# Tuning a minibinder for an HPt domain protein

The target is an HPt domain-containing protein from Pseudomonadota; the sequence used may be just one of its domains.

Target sequence: MNKNDNKTTTTIPTYKVGVDATFLHGIIDGDKQFEKELLNIFCENAHRNMVRMQECINNNDNNGWYMATHAFKGASASIGAFDLAKALEKAQKRQDATAEEKKAMLQEIRDEFRYVLDFINEELLGMS

Starting minibinder, 77 residues: SKKEEKKREKKLKKLLKKLEKIAKKLKKLQKKGAPPEEIKKAQREYLLQALRIYNEAREPVDGVDIADELQKLIKSQ

Here is the predicted structure of the unmutated complex.
Amino acid sequence: MNKNDNKTTTTIPTYKVGVDATFLHGIIDGDKQFEKELLNIFCENAHRNMVRMQECINNNDNNGWYMATHAFKGASASIGAFDLAKALEKAQKRQDATAEEKKAMLQEIRDEFRYVLDFINEELLGMS
Amino acid sequence: SKKEEKKREKKLKKLLKKLEKIAKKLKKLQKKGAPPEEIKKAQREYLLQALRIYNEAREPVDGVDIADELQKLIKSQ
């Protein structure tokens, strides 16, 4: 999905990439109660699965890694966090990776999650 | 445990059934040209339900790409 279809707005702002801002802005539409509920459910999913991914590294649980990345990817895609979802898809396909490789992928995913969280808090508060 | 796993599967099945009901409601509202506020409310219900399903699922839900279906239903407007 491209964001360039929004022709009457800004030029090419790139400081927050990989999130479907049009989708999130449109569905939240300034509804603070819905925004809070959405964030609570998404953050619960993200936190649970990042903890599970770390546990799977520690226990060498490749199947658990696959399942956690799948759940987190699905939630991320559902809210339009498609770069985070892509990172999770890559991690999912690397379920046989070494512990060190998985540690690096998990750190990238944690960083991407923080970016998504900051985006939602910053952009949605400023738009209402 | 096997008992807890069966309980989770039953809960997941109920969540998926509810998702299907919301999808049918949303499609009906879209087809009749319901007010945008009513459509948006149903879209919100669908999104929250999809996230609940991802929070409950321990493995991929075969044959269903909930995130892809959600994008089709919401962005078809």
């Amino acid at each position: 999905m491209n964001k360039n279809d929004n022709k009457t707005t800004t030029t090419i702002p790139t400081y927050k990439v990989g999130v479907d801002a049009t989708f999130l802005h449109g569905i939240i539409d300034g509804d603070k109660q819905f925004e809070k509920e959405l964030l609570n459910i998404f953050c619960e999913n993200a936190h649970r699965n990042m903890v599970r991914m770390q546990e799977c590294i520690n226990n060498n649980d490749n199947n658990g890694w696959y399942m956690a990345t799948h759940a987190f990817k699905g939630a991320s895609a559902s809210i339009g966090a498609f770069d985070l979802a892509k990172a999770l898809e890559k991690a999912q396909k690397r379920q046989d990776a070494t512990a060190e490789e998985k540690k690096a992928m998990l750190q990238e995913i944690r960083d991407e999650f923080r970016y998504v969280l900051d985006f939602i808090n910053e952009e949605l508060l400023g738009m209402s | 445990s096997k008992k807890e796993e069966k309980k989770r599967e039953k809960k997941l099945k109920k969540l998926l059934k509810k998702l299907e009901k919301i999808a049918k409601k949303l499609k009906k509202l879209q087809k009749k040209g319901a007010p945008p506020e009513e459509i948006k409310k149903a879209q919100r219900e669908y999104l929250l339900q999809a996230l609940r399903i991802y929070n409950e699922a321990r493995e991929p839900v075969d044959g269903v790409d909930i995130a892809d279906e959600l994008q089709k239903l919401i962005k078809s407007q």

The site is mostly helical, with nonpolar target residues such as F23, I27, L38 and I79, and the acidic D29 and D31 in a loop. Every structure and binding outcome here is computed, not measured. Each round makes one substitution in the parent sequence, the best binder so far.

## The faces of helices 2 and 3

Round 1. Binder L51, in helix 2, rests against target I41, A75 and I79. Can the L51R variant out-bind the parent sequence?

Result: No, it is predicted to fall far short. No reliable bound structure emerges, probably because this nonpolar patch cannot accommodate a long, charged side chain.

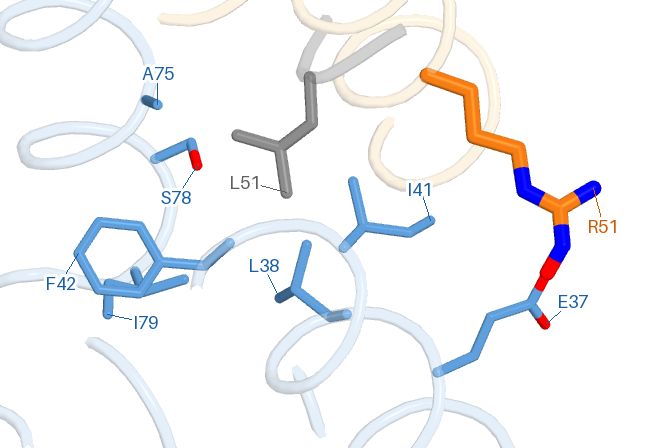
Close-up of L51R with target L38, I41, A75 and I79; in close-ups the old side chain is gray, the new one orange and the target blue. Dashes in these pictures mark polar contacts in a single prediction; the text counts only contacts that most of the models share.

Round 2. Binder Q71, in helix 3, only grazes target F23, A77 and S78. What does Q71H do to binding?

Result: It enhances predicted binding and joins the parent sequence. H71 lies against target F23 and F82 and hydrogen-bonds to the backbone of A77 and S78. Binder L47 also gains contact with F23. Histidine likely suits this spot by offering a ring to the phenylalanines and polar nitrogens to the backbone.

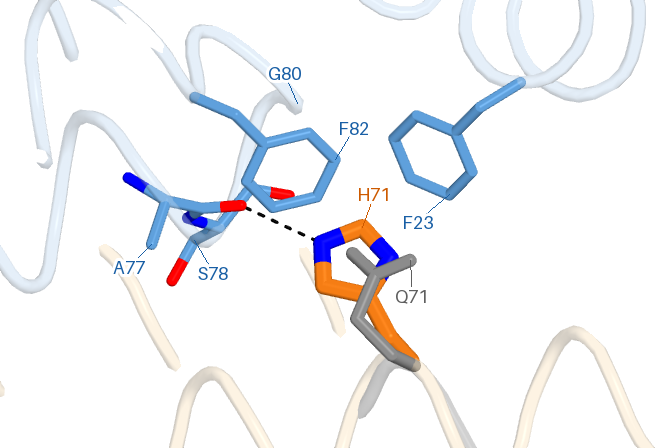
Close-up of Q71H with target F23, A77, S78 and F82.

Round 3. Binder K40, in helix 2, forms a salt bridge with target D29. Is K40L an improvement on the parent sequence?

Result: No, the two are predicted to be roughly equal, so K40 stays. Leucine touches target I27 and D29, and this packing may offset the lost salt bridge.

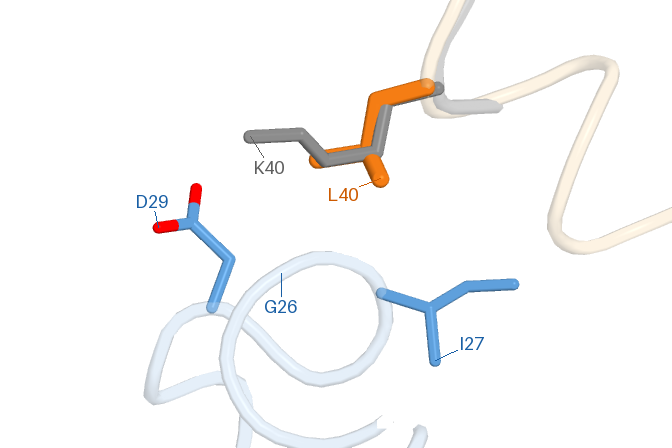
Close-up of K40L with target G26, I27 and D29.

Round 4. Binder I74, in helix 3, leans on target F23. Does I74M leave binding better or worse?

Result: Neither; predicted binding looks about equal, and I74 stays. Methionine meets the same ring, suggesting that either nonpolar side chain serves.

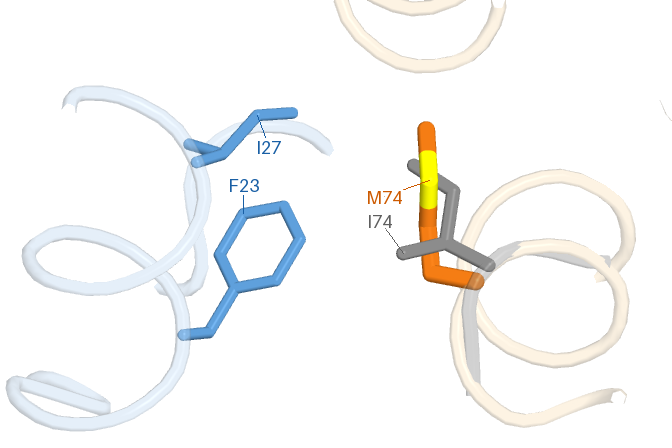
Close-up of I74M with target F23 and I27.

## The loop and the region around F23 and I27

Round 5. Binder R58, in the loop between helices 2 and 3, sits near the target's likewise positive R52. Can R58P out-bind the parent sequence?

Result: Yes, it is predicted to, and the parent sequence now carries both Q71H and R58P. Proline merely brushes target M67 and H70, so the gain probably comes from removing repulsion, and perhaps from stiffening the loop.

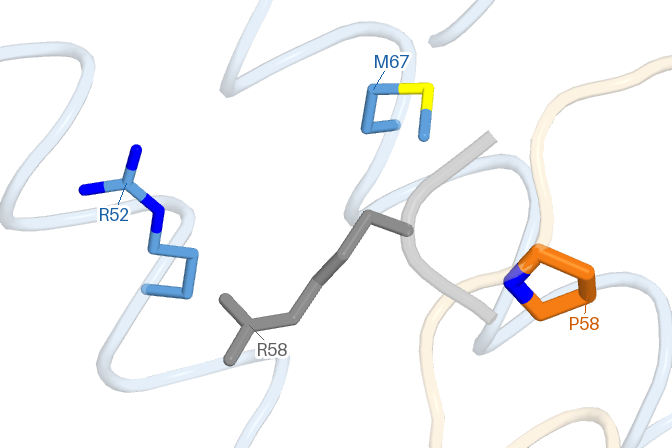
Close-up of R58P with target R52 and M67.

Round 6. Binder Q43, in helix 2, makes only glancing contact with target I27. How does Q43R affect binding?

Result: It greatly impairs predicted binding. Arginine finds no lasting partner, and the binder shifts. Some new contacts form, but binder L47 leaves target I27 and binder L51 leaves target I79. The contacts do not reveal why so peripheral a change moves the binder.

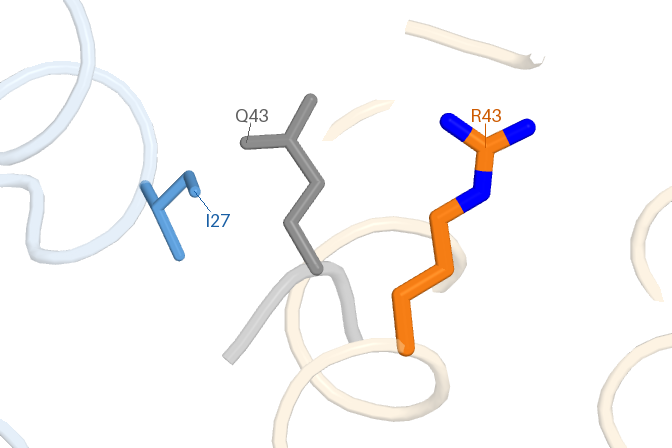
Close-up of Q43R with target I27.

Round 7. Binder H71 touches target F23 and F82 and bonds to the backbone of A77 and S78. Would H71T be an improvement?

Result: No, it is a large predicted step backward. Threonine keeps no consistent hold on the target, and binder Y54 loses target G74 and A75. Threonine is probably too short and, like the original glutamine, lacks a ring to set against the phenylalanines.

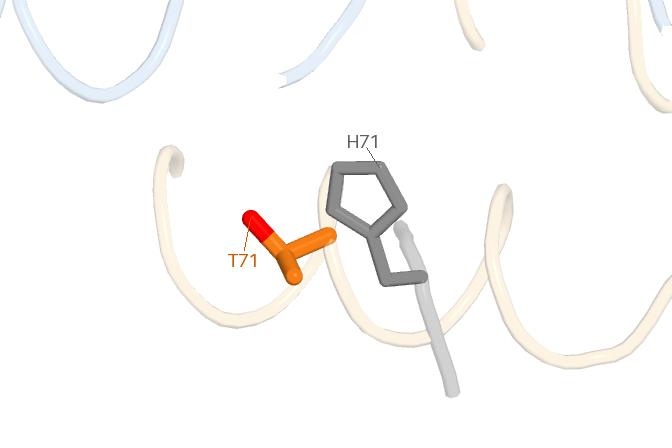
Close-up of H71T, with the old binder laid onto the new pose and no target residues drawn.

Round 8. Binder L70, in helix 3, rests on target F23. Is binding better or worse with L70S?

Result: Worse, as modelled. Serine makes no persistent contact, and binder H71 loses target F82. Although binder K75 gains a salt bridge with target D20, the small polar serine seems a poor replacement for leucine's nonpolar bulk.

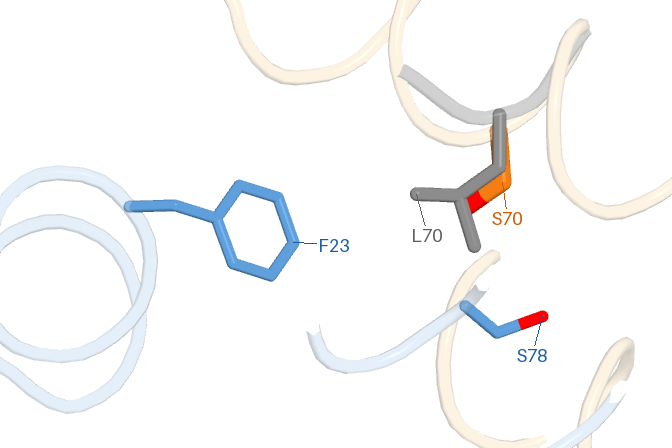
Close-up of L70S with target F23 and S78.

## The target's acidic loop and the binder's loop

Round 9. Binder R44, in helix 2, hydrogen-bonds to the backbone of target I27 and I28, lies against D31 and F34, and forms a salt bridge with D31. Can R44K out-bind the parent sequence?

Result: No, its predicted binding falls short. Lysine keeps the salt bridge and the I28 bond but loses the I27 bond, while binder K40 loses its bridge to target D29. Arginine's broad, branched tip likely reaches more partners at once.

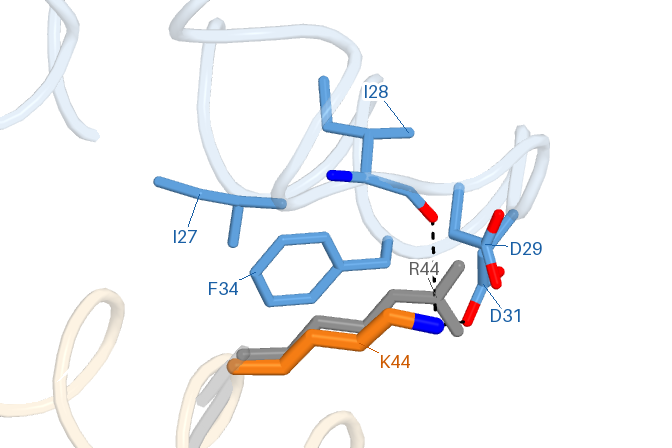
Close-up of R44K with target I27, I28, D31 and F34.

Round 10. Binder P60, in the loop, nestles against target Y66 and H70. What effect does P60S have on binding?

Result: It sharply impairs computed binding. Serine holds neither residue, though neighboring binder V61 gains a backbone hydrogen bond to target H70. Proline probably supplies both a packing surface and a fixed loop shape.

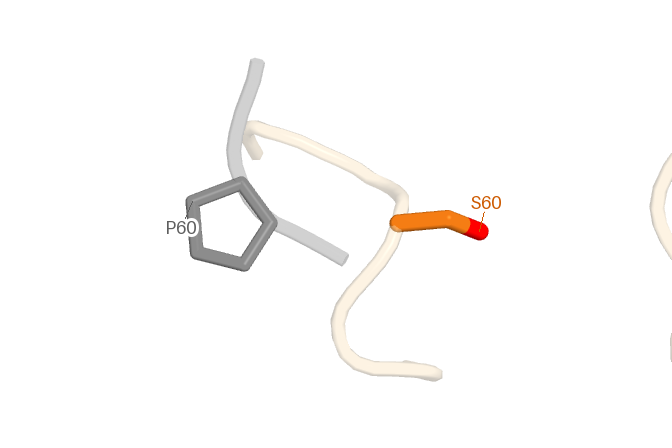
Close-up of P60S, with the old binder laid onto the new pose and no target residues drawn.

Round 11. Binder R44 combines backbone bonds to target I27 and I28 with a salt bridge to D31. Does R44Y improve on the parent sequence?

Result: No, it is predicted to be a major step backward. Tyrosine keeps both backbone bonds and still touches target D31 and F34, but cannot form the salt bridge. The bridge from binder R52 to target E37 also disappears. With lysine faring less badly, positive charge appears important here.

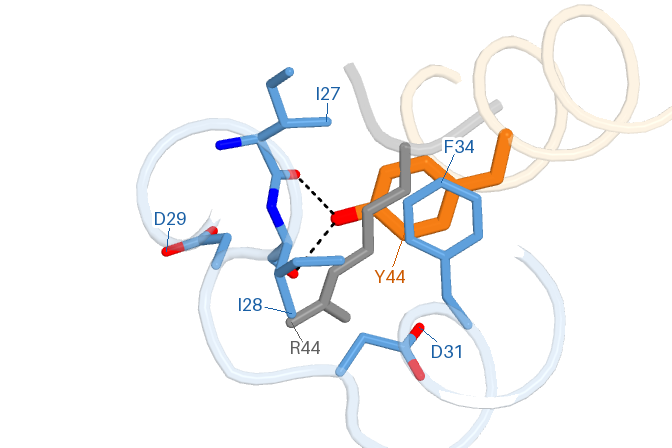
Close-up of R44Y with target I27, I28, D31 and F34.

Round 12. Binder R44 reaches target I27, I28, D31 and F34. With R44V, does the binder hold the target more or less tightly than the parent sequence does?

Result: Far less tightly, by prediction, with no dependable bound arrangement. Valine presumably fails because it lacks the reach, charge and hydrogen-bond donors of arginine.

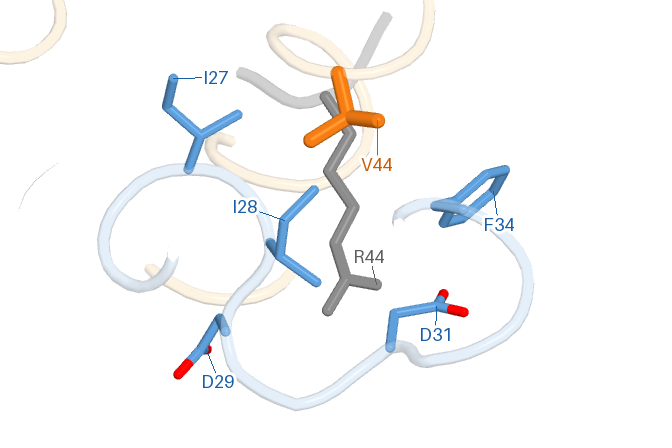
Close-up of R44V with target I27, I28, D31 and F34.

Round 13. Binder K40 pairs with target D29. Can K40E out-bind the parent sequence?

Result: No, it falls well short in the prediction. Glutamate puts a negative charge beside D29, and binder A67 loses target A77 and S78. Since neutral leucine is tolerated, repulsion is a likelier cause than the missing salt bridge.

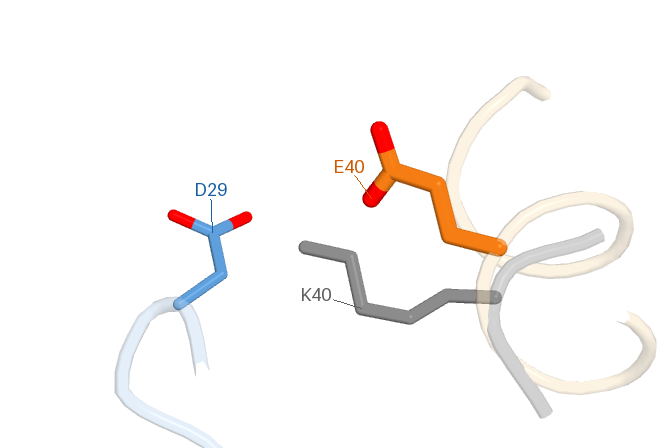
Close-up of K40E with target D29, the old binder laid onto the new pose.

## Along helix 2 and into helix 3

Round 14. Binder N55, in helix 2, touches and hydrogen-bonds to target N45, and makes a backbone hydrogen bond with target R48. What does N55R do to binding?

Result: It severely impairs predicted binding. Arginine forms a salt bridge with target E44 but gives up N45 and R48. The new charge pair apparently cannot replace those interactions.

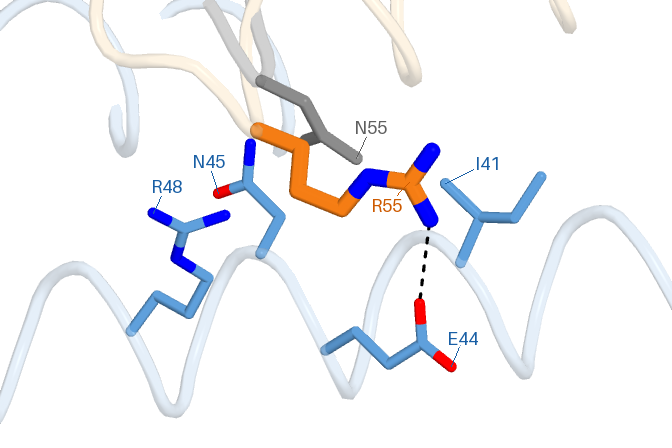
Close-up of N55R with target E44, N45 and R48.

Round 15. Binder E37, in helix 2, starts out near target D29 but has no regular target contact in the parent sequence. Is E37S an improvement?

Result: No, it is a big step backward as computed. Serine has no regular contact either, and small rearrangements along binder helix 3 do not explain the drop. Weaker support for helix 2 is one possibility.

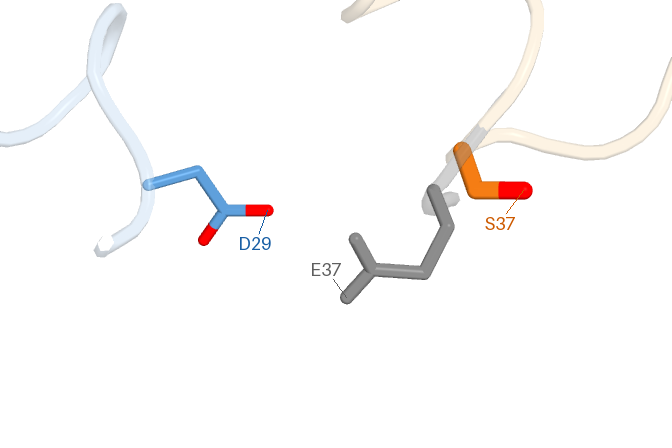
Close-up of E37S with target D29.

Round 16. Binder N55 engages target N45 and R48. Does N55Q leave binding better or worse?

Result: Neither; modelled binding is about equal, so N55 stays. Glutamine hydrogen-bonds to target E44 instead of N45, yet still touches N45 and keeps the backbone bond with R48. A neutral amide seems to preserve the fit that arginine disrupts.

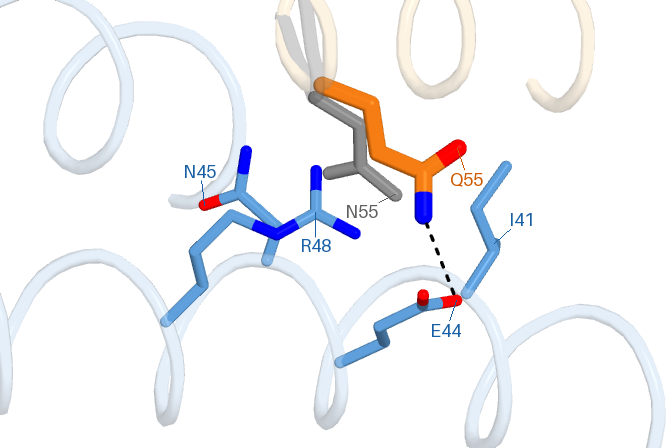
Close-up of N55Q with target E44, N45 and R48.

Round 17. Binder L51 sits among target L38, I41, A75 and I79. Can L51S out-bind the parent sequence?

Result: No, it is predicted to fall far behind, yielding no trustworthy complex. Small serine fails here as large arginine does, suggesting that the patch needs a nonpolar side chain to fill it.

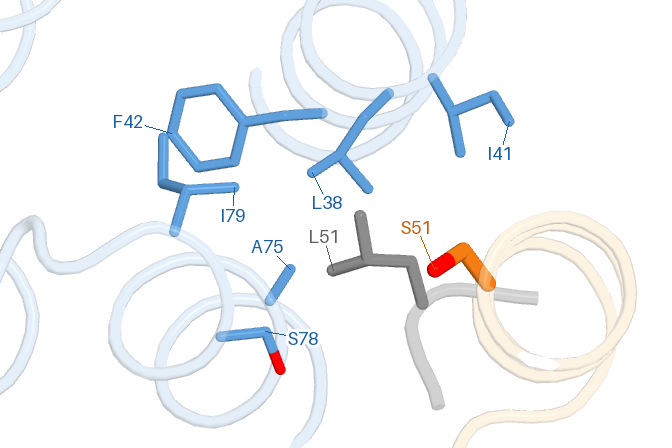
Close-up of L51S with target L38, I41, A75 and I79.

Round 18. Binder A67, in helix 3, lies against target A77 and S78. How does A67K change binding?

Result: It drastically impairs predicted binding, and the binder has no well-defined placement. The helices probably approach too closely here to admit lysine.

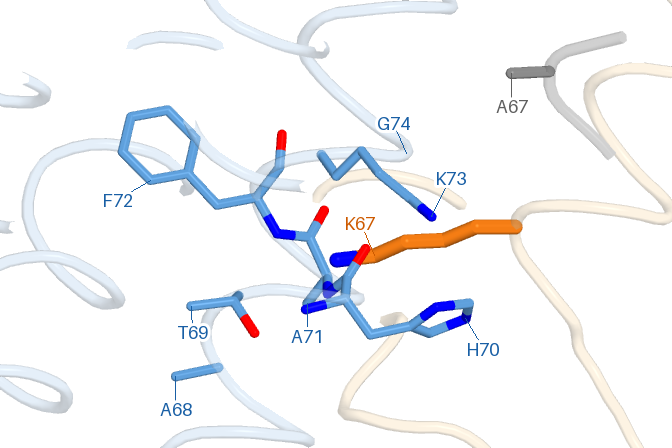
Close-up of A67K, laid onto the earlier design's pose, with target H70, A71, K73 and G74.

## What the target wants

The best design carries Q71H and R58P. It is predicted to bind far better than the starting design, with a confidently modelled interface.

Final sequence: SKKEEKKREKKLKKLLKKLEKIAKKLKKLQKKGAPPEEIKKAQREYLLQALRIYNEAPEPVDGVDIADELHKLIKSQ

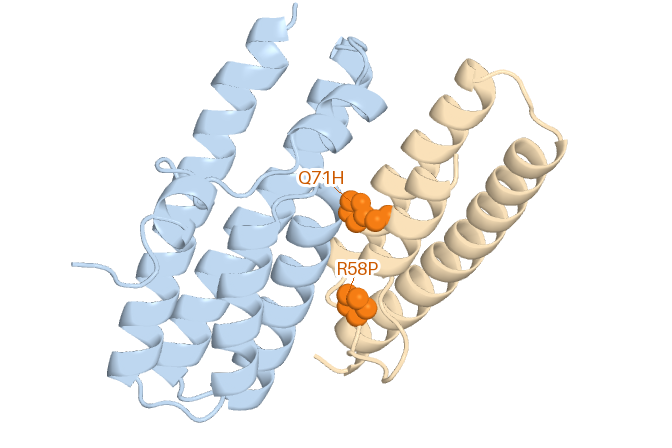
The final complex, with the target pale blue, the binder pale orange and side chains that differ from the start as orange spheres.

The predictions favor a nonpolar center: binder L51 against target L38, I41, A75 and I79, flanked by binder L47, L48 and Y54, which remain untested. Around target F23, they favor histidine at binder position 71, leucine at 70, and isoleucine or methionine at 74.

The polar edges appear to want arginine at binder position 44, for target D31 and the nearby backbone, and a neutral amide at 55, beside target N45. Lysine or leucine serves at binder position 40. The binder's loop does best with prolines at 58 and 60.

The predictions argue against polar or charged residues at binder position 51, a long side chain at 67, and like charges facing target D29 or R52. They also favor keeping binder Q43 and E37, a reminder that residues with little target contact are not necessarily free to change.